Designing a nanobody against a cyanobacterial single-stranded DNA-binding protein

The chemical problem at this site is a mixed surface. Its strands and loops expose acidic, basic, aromatic and aliphatic side chains close together, so a binder has to cover nonpolar patches while satisfying the polar groups beside them. All structures and binding outcomes here are computed, and none has been measured.

Target sequence: MNNVMIIGHLGGDPEVKYFESGACTSRMLVYLNERYMKNGERQESTHRIPVEVWGKSAEYVANYLRQGSHVAVMGSLTEARWTDQATGENRSRLMVKALRVDNLTPKAGDQANDDNDGYEDEEF

Starting nanobody: QVQLVESGGGLAKPGGSLRLSCVATGTLLSKYDAGWYRQAPGKDRELVAEILRIGSTLYADSVKGRFTISRDDAKNAVYLQMSDLKSEDTAVYYCNIVDDFAAMFSGSRIEYWGQGTRVTVSS

Predicted complex (target, then binder):
Amino acid sequence: MNNVMIIGHLGGDPEVKYFESGACTSRMLVYLNERYMKNGERQESTHRIPVEVWGKSAEYVANYLRQGSHVAVMGSLTEARWTDQATGENRSRLMVKALRVDNLTPKAGDQANDDNDGYEDEEF
Amino acid sequence: QVQLVESGGGLAKPGGSLRLSCVATGTLLSKYDAGWYRQAPGKDRELVAEILRIGSTLYADSVKGRFTISRDDAKNAVYLQMSDLKSEDTAVYYCNIVDDFAAMFSGSRIEYWGQGTRVTVSS
């Protein structure tokens, strides 16, 4: 089983890439807050989670999400591999391959009836 | 292109206060995580405080409770309010901004540094 579910905010605008095959990917950096107690004091730590999504969801993300968007991501852990341009070394990093990206950002002036008023698809 | 200009350093007495400012030009600060570092003579540069673009902060243990980092994205500026200054706070203070987006996938970290502003706390 390989399932990841996170909620956070985009640290920047999604980066979209189109391939000659017609494939589309969007990349996001999701900022994730964790709150906890240490020595009786409230603490906060932030994690930055790389997320990639493909296909129709990639186009949605590129068109409708931006820096500061509040998102829920469901997907799986994967290993991205590349060659570091500065050093020539092979590198790898765990990231989330998203199956679903939900926009949780309230629209100005809207009621929540289209947001979560049935199914996610009505909220695009 | 992108420049960071620090100001507000100078001489202070122990227990005193200073406010450092760092103004970014050539970019929008809102796209970056920001921080203050310091380097005392003969020492390595060390993190003092960090403020992420979402507002979360992190402080070195040696300054926690005495220093406060803040950002004003509308003024394109990062600040370090230093209170209860000690002689060990004497150093050159550097402003830094970072975007790790590309580095988290397959690119390089985008990073800029200021020239530094000197803080001297006389005992």
């Amino acid at each position: 089983m390989n399932n990841v579910m996170i909620i956070g905010h985009l640290g920047g605008d999604p980066e979209v890439k189109y391939f000659e095959s017609g494939a589309c990917t969007s990349r996001m950096l999701v900022y994730l807050n964790e709150r906890y107690m240490k020595n009786g004091e409230r603490q906060e730590s932030t994690h930055r989670i790389p997320v990639e999504v493909w296909g129709k969801s990639a186009e949605y993300v590129a068109n409708y999400l931006r820096q500061g968007s509040h998102v829920a991501v469901m997907g799986s852990l994967t290993e991205a591999r590349w060659t570091d341009q500065a050093t020539g070394e092979n590198r790898s990093r765990l990231m989330v391959k998203a199956l679903r990206v939900d926009n949780l950002t309230p629209k100005a002036g809207d009621q929540a009836n289209d947001d979560n008023d049935g199914y996610e698809d009505e909220e695009f | 292109q992108v420049q960071l200009v620090e100001s507000g350093g100078g001489l202070a007495k122990p227990g005193g206060s200073l406010r450092l400012s760092c103004v970014a030009t050539g970019t929008l600060l809102s796209k970056y995580d920001a921080g203050w570092y310091r380097q005392a003579p003969g020492k390595d540069r060390e993190l003092v405080a960090e403020i992420l673009r979402i507002g979360s902060t992190l402080y070195a243990d040696s300054v926690k409770g005495r220093f406060t980092i803040s950002r004003d994205d509308a003024k394109n500026a990062v600040y370090l309010q230093m209170s209860d200054l000690k002689s060990e706070d004497t150093a050159v203070y550097y402003c830094n901004i970072v975007d790790d987006f590309a580095a988290m996938f397959s690119g390089s970290r985008i990073e800029y540094w200021g020239q530094g502003t000197r803080v001297t706390v006389s005992s």

Numbering runs sequentially along each chain, without an antibody scheme. Every edit is to the binder, and each trial modifies the baseline, the best design so far. Edits come in groups, so their individual contributions can only be inferred.

Initially, CDR1 Ser30 and Asp33 reach target Gln67, Tyr31 and Arg48. CDR2 gathers around target Tyr31, while CDR3 Phe101, Met104 and Phe105 cover the strands bearing target Arg27, Leu29 and Pro50.

Trial 1 makes p.Asp100Tyr, p.Phe101Asn and p.Phe105Tyr in CDR3, and the predicted outcome for target engagement is a loss. Tyr100 still lies against target Arg48 but cannot form the salt bridge. Asn101 only grazes the patch that phenylalanine covered, and Tyr105 leaves target Pro50 and Val51, hydrogen-bonding to the Glu15 backbone as the binder shifts. The new polar contacts apparently do not repay the lost packing.

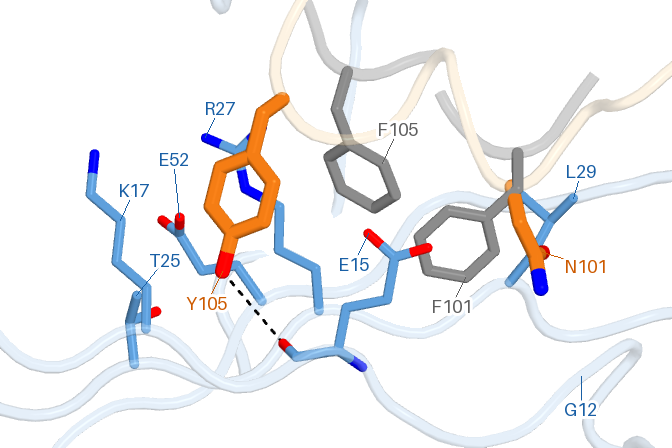
Edits p.Phe105Tyr and p.Phe101Asn near target Glu15, Arg27 and Leu29, with old side chains gray, new ones orange and target residues blue. In every panel, a dashed line is a polar contact in that particular model; the discussion ignores those that don't recur across predictions.

Trial 2 combines p.Asp33Gly, p.Leu52Lys and p.Phe105Val, a change predicted to reduce affinity greatly. No reliable pose emerges, so only the old contacts can guide us. Glycine cannot replace Asp33's bonds to target Tyr31 and Arg48, lysine brings charge where CDR2 Leu52 packed on Tyr31, and valine offers less surface than Phe105.

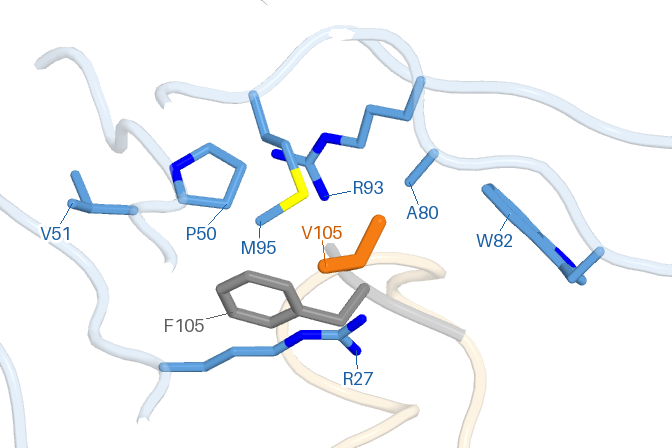
Edit p.Phe105Val with target Arg27, Pro50, Val51 and Met95.

In trial 3, the binder with p.Ser30Arg, p.Leu52Ile and p.Phe101Val is expected to bind less avidly than the baseline. Its placement is again uncertain. Valine may be too short for the patch Phe101 covered, from target Glu15 to Leu29, but the other edits could also contribute.

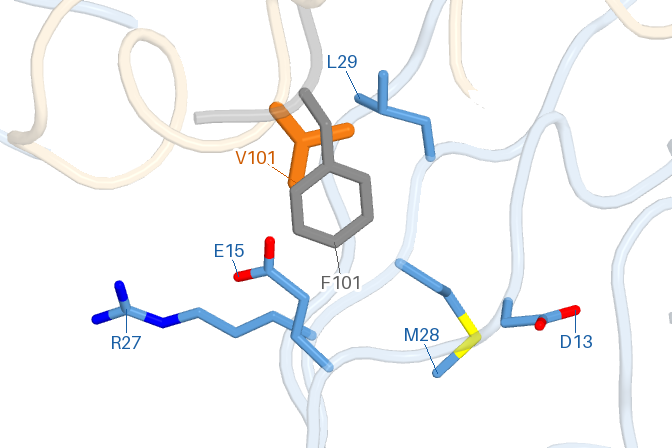
Edit p.Phe101Val with target Glu15, Arg27, Met28 and Leu29.

Trial 4 introduces p.Arg53Thr and p.Ser56Thr in CDR2 with p.Asp100Met, which, per the model, probably enhance recognition. Thr53 keeps arginine's hydrogen bond to the target Gly11 backbone, gives up Tyr31 and adds a backbone hydrogen bond to Gln67. Neighbouring Ile54 now reaches target His9. Thr56 loses serine's bonds to target Asn33 and Thr46, and Met100 packs on Arg48 without a salt bridge. Better seating of CDR2 may outweigh those losses. This variant becomes the baseline.

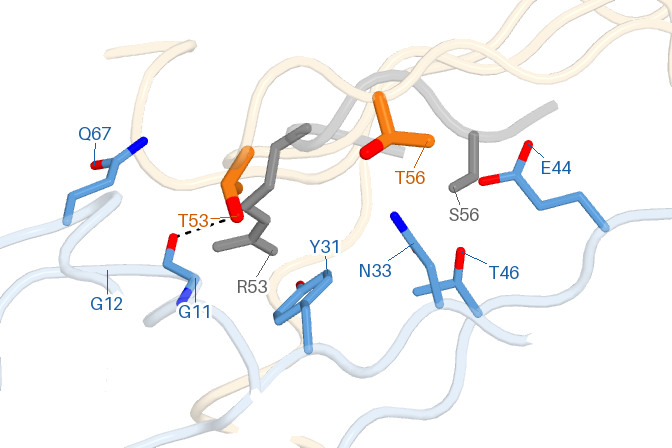
Edits p.Arg53Thr and p.Ser56Thr with target Gly11, Tyr31, Asn33, Thr46 and Gln67.

Trial 5 makes p.Ser30Asp, p.Thr53Arg and CDR3 p.Gly107Ser, and the computed outcome is a large loss. The model cannot place the binder with confidence. Restoring arginine may undo Thr53's fit against target Gly11 and Gln67, and Asp30 could be repelled by target Asp13. Gly107 had only brushed target Trp82.

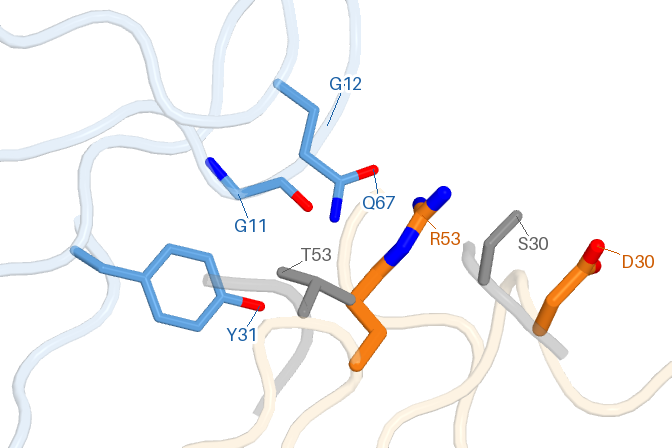
Edits p.Thr53Arg and p.Ser30Asp with target Gly11, Tyr31 and Gln67.

Trial 6 combines p.Ser30Arg with CDR3 p.Ala102Arg and p.Ser106Gly, a predicted affinity-enhancing change. Arg30 retains the backbone hydrogen bond to target Gln67, adds a second bond to it and forms a salt bridge with Asp13. Arg102 pairs with target Glu15, where alanine had no steady partner. Position 106 still only skims target Trp82. Charge complementarity is the likely benefit, and Arg30's presence in trial 3 shows how companion edits can obscure a reading. All three edits join the baseline.

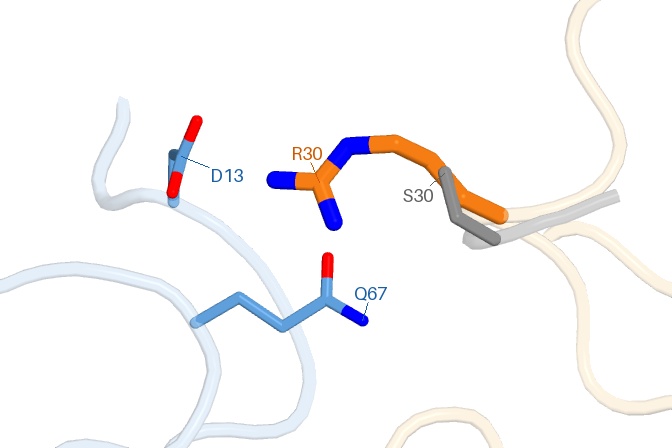
Edit p.Ser30Arg with target Asp13 and Gln67.

In trial 7, the binder with p.Arg30Ser, p.Thr53Val and p.Met100Pro is expected to bind far less avidly than the baseline. Ser30 forfeits the salt bridge to target Asp13. Val53 packs on target Gly11 and Tyr31 but loses both of threonine's hydrogen bonds. Pro100 trades target Arg48 for Leu29 and Tyr31, and its ring may constrain CDR3.

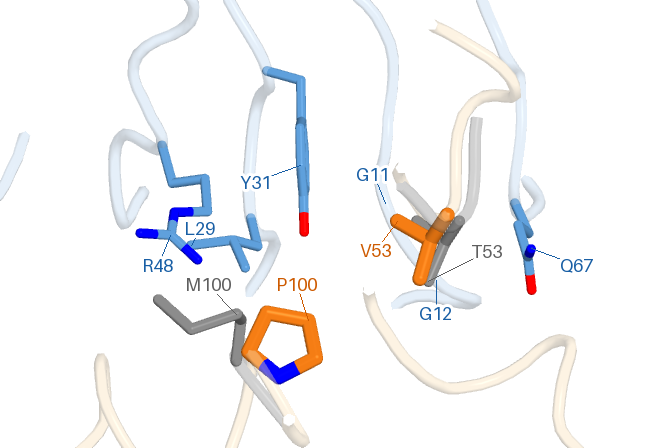
Edits p.Thr53Val and p.Met100Pro with target Gly11, Leu29, Tyr31 and Arg48.

Trial 8 introduces p.Leu52Thr, p.Thr53Val and p.Leu58Lys in CDR2, which the model suggests leave recognition about the same. Thr52 keeps target Tyr31 but releases Thr46, which now hydrogen-bonds to binder Thr56. Lys58 finds no lasting partner, and Arg30's salt bridge lapses. Val53 behaves as before, so it is unlikely to explain trial 7 alone. The baseline stays.

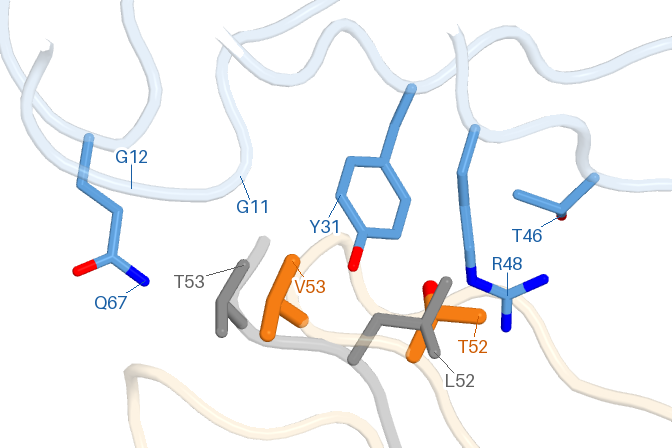
Edits p.Thr53Val and p.Leu52Thr with target Gly11, Tyr31 and Thr46.

Trial 9 makes p.Arg30Phe, p.Asp33Asn and p.Ile54Gly, and the predicted outcome is a large loss. No dependable complex is obtained. The edits remove the charges that paired with target Asp13 and Arg48, along with a side chain resting on Tyr31, plausibly weakening several anchors at once.

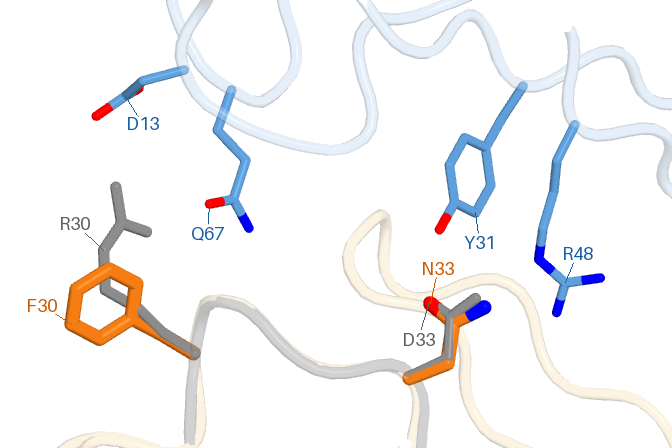
Edits p.Arg30Phe and p.Asp33Asn, laid onto the earlier design's pose, with target Asp13, Tyr31, Arg48 and Gln67.

Trial 10 combines p.Leu58His with CDR3 p.Ala103Leu and p.Gly106Ser, a change computed to enhance affinity. Leucine scarcely reached target Thr46, whereas His58 hydrogen-bonds to it and packs on Glu44 and Ser45. A polar ring seems well suited to this polar strand. Leu103 and Ser106 make backbone hydrogen bonds to target Arg93 and Trp82, suggesting a better-placed loop. Binder Thr56 also bonds to target Asn33, although binder Glu50 loses a salt bridge to Arg48. These edits are carried forward.

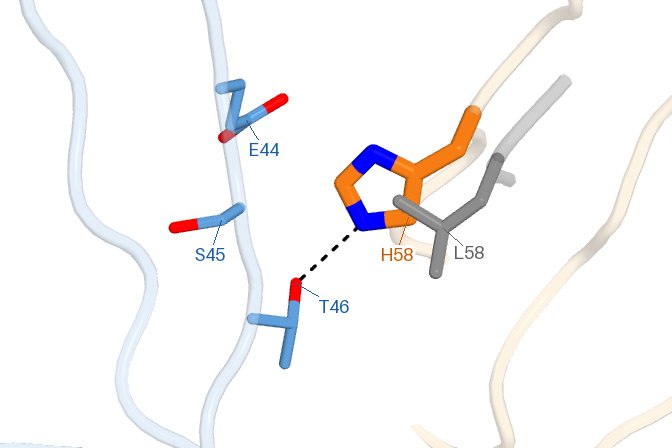
Edit p.Leu58His with target Glu44, Ser45 and Thr46.

In trial 11, the binder with p.Arg30Leu, p.Thr53Lys and p.Met100Glu is predicted to bind much less avidly than the baseline. Leu30 loses target Asp13 and hardly meets Gln67. Lys53 keeps target Gly11 but also lets go of Gln67. Glu100 gains a salt bridge to target Arg48, apparently too little to compensate.

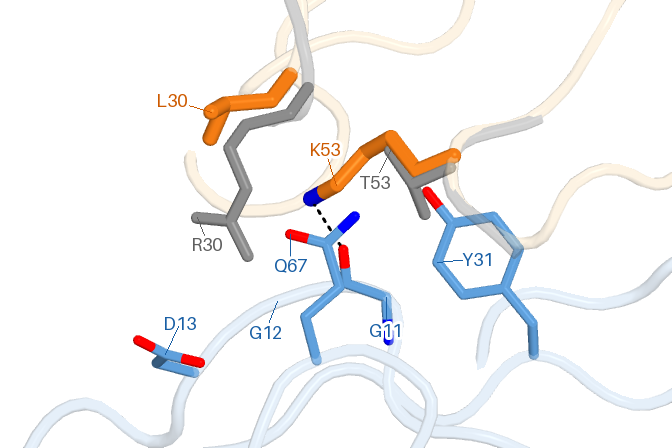
Edits p.Thr53Lys and p.Arg30Leu with target Gly11, Asp13 and Gln67.

Trial 12 introduces p.Ile54Leu, p.Arg102Lys and p.Leu103Arg, which, per the model, probably impair recognition. Leu54 spreads onto target Leu10 and Gly11, while binder Thr53 loses its Gly11 packing and Gln67 bond, perhaps through crowding. Lys102 fails to hold target Glu15 despite its charge. Arg103 preserves the backbone bond to target Arg93, but binder Ser106 loses its bond to Trp82.

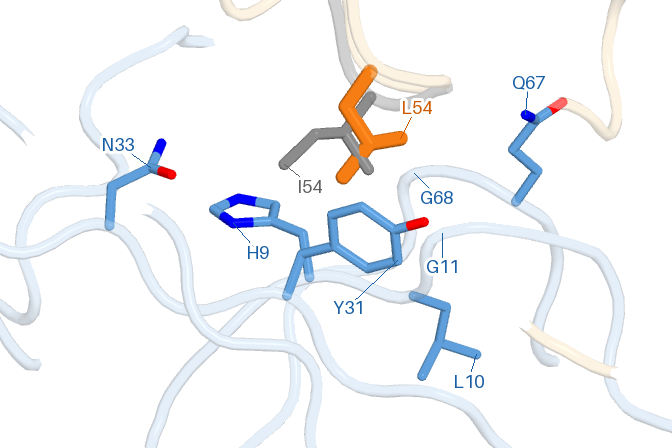
Edit p.Ile54Leu with target His9, Leu10, Gly11 and Tyr31.

Trial 13 makes p.Leu52Ile, p.Arg102Ala and p.Leu103Glu, and the modelled outcome is a loss. Ile52 keeps leucine's partners, target Tyr31 and Thr46, which points toward CDR3 as the cause. There, Ala102 abandons target Glu15, and Glu103 loses the backbone bond to Arg93 without forming a salt bridge. Binder Glu50 regains its pairing with target Arg48, seemingly without offsetting this.

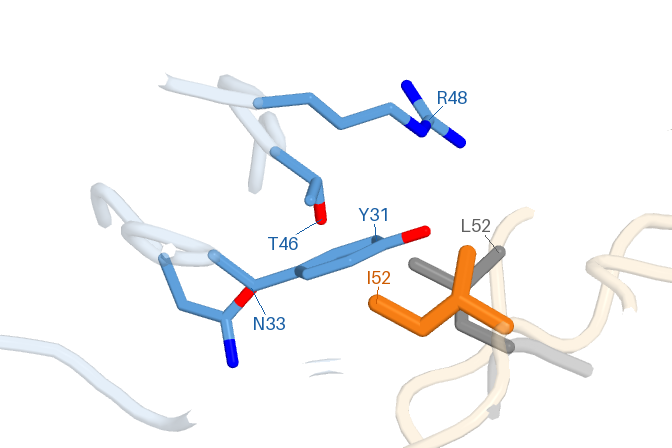
Edit p.Leu52Ile with target Tyr31 and Thr46.

Trial 14 combines p.Asp33Ser, p.Leu103Ile and p.Phe105Trp, a predicted affinity-reducing change. Ser33 no longer holds target Tyr31 or Arg48, and Ile103 disengages from Arg93. Trp105 retains most of phenylalanine's packing, exchanges target Leu29 for Glu52 and bonds to the Met28 backbone. Binder His58 also slips off target Glu44 and Ser45, so the larger ring need not be at fault.

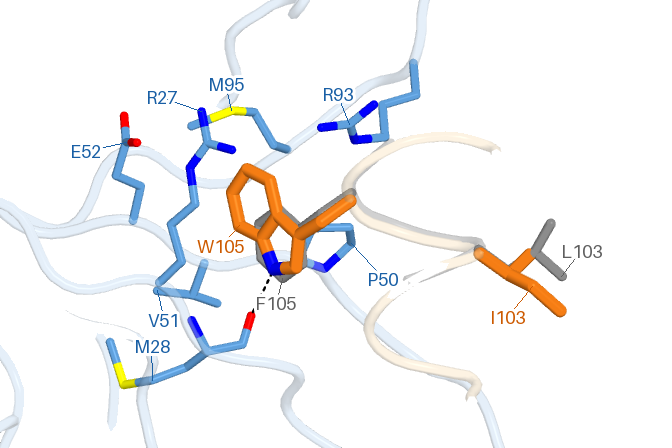
Edits p.Phe105Trp and p.Leu103Ile with target Arg27, Met28, Pro50 and Arg93.

In trial 15, the binder with p.Arg30Leu, p.Phe105Gly and p.Gly107Pro is expected to bind far less avidly than the baseline. Its pose cannot be settled. Leucine cannot pair with target Asp13, glycine removes the ring covering Pro50, Val51 and Met95, and proline may distort CDR3.

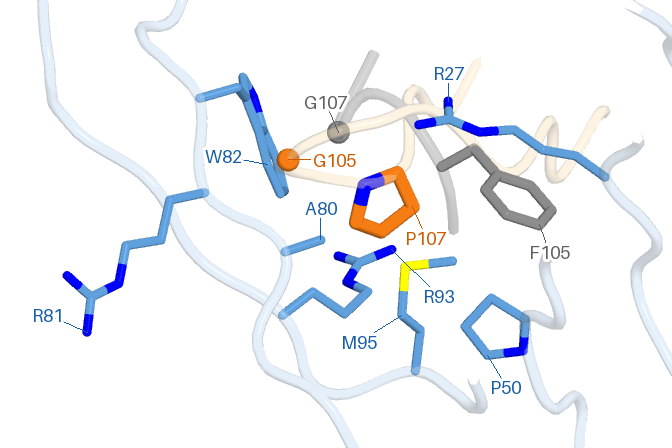
Edits p.Phe105Gly and p.Gly107Pro, laid onto the earlier design's pose, with target Arg27, Pro50, Trp82 and Met95.

The best design overall comes from trial 10 and has a confidently modelled interface. It is predicted to bind far better than the start, carrying p.Ser30Arg, p.Arg53Thr, p.Ser56Thr, p.Leu58His, p.Asp100Met, p.Ala102Arg and p.Ala103Leu. Position 106 is back to serine.

Final nanobody: QVQLVESGGGLAKPGGSLRLSCVATGTLLRKYDAGWYRQAPGKDRELVAEILTIGTTHYADSVKGRFTISRDDAKNAVYLQMSDLKSEDTAVYYCNIVDMFRLMFSGSRIEYWGQGTRVTVSS

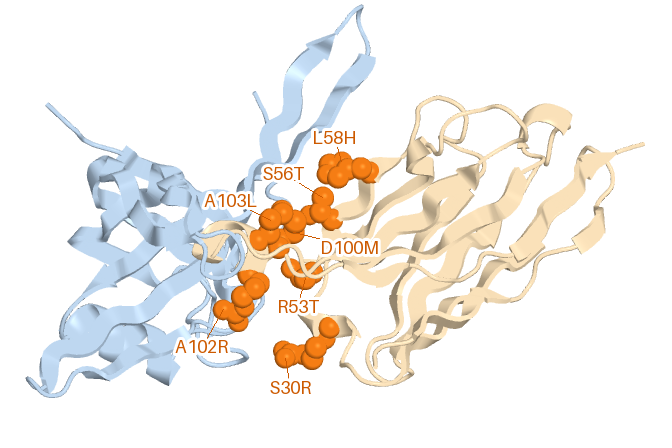
The final complex, with the target pale blue, the binder pale orange and side chains that differ from the start as orange spheres.

For this target, the predictions favor a nonpolar CDR3 core of Phe101, Met104 and Phe105 over the strands bearing target Arg27, Leu29 and Pro50, with backbone bonds to Arg93 and Trp82. Around it they favor arginines at binder positions 30 and 102 facing target Asp13 and Glu15, and Asp33 meeting Tyr31 and Arg48. In CDR2 they favor a compact residue at 53, packing from 52 and 54 on target Tyr31, and histidine at 58 beside Thr46. Position 100 appears not to need a charge. With the caution that no edit was tested alone, they argue against shrinking the phenylalanines, removing the paired charges at 30, 33 and 102, returning a long basic side chain to 53, or placing proline at 100 or 107.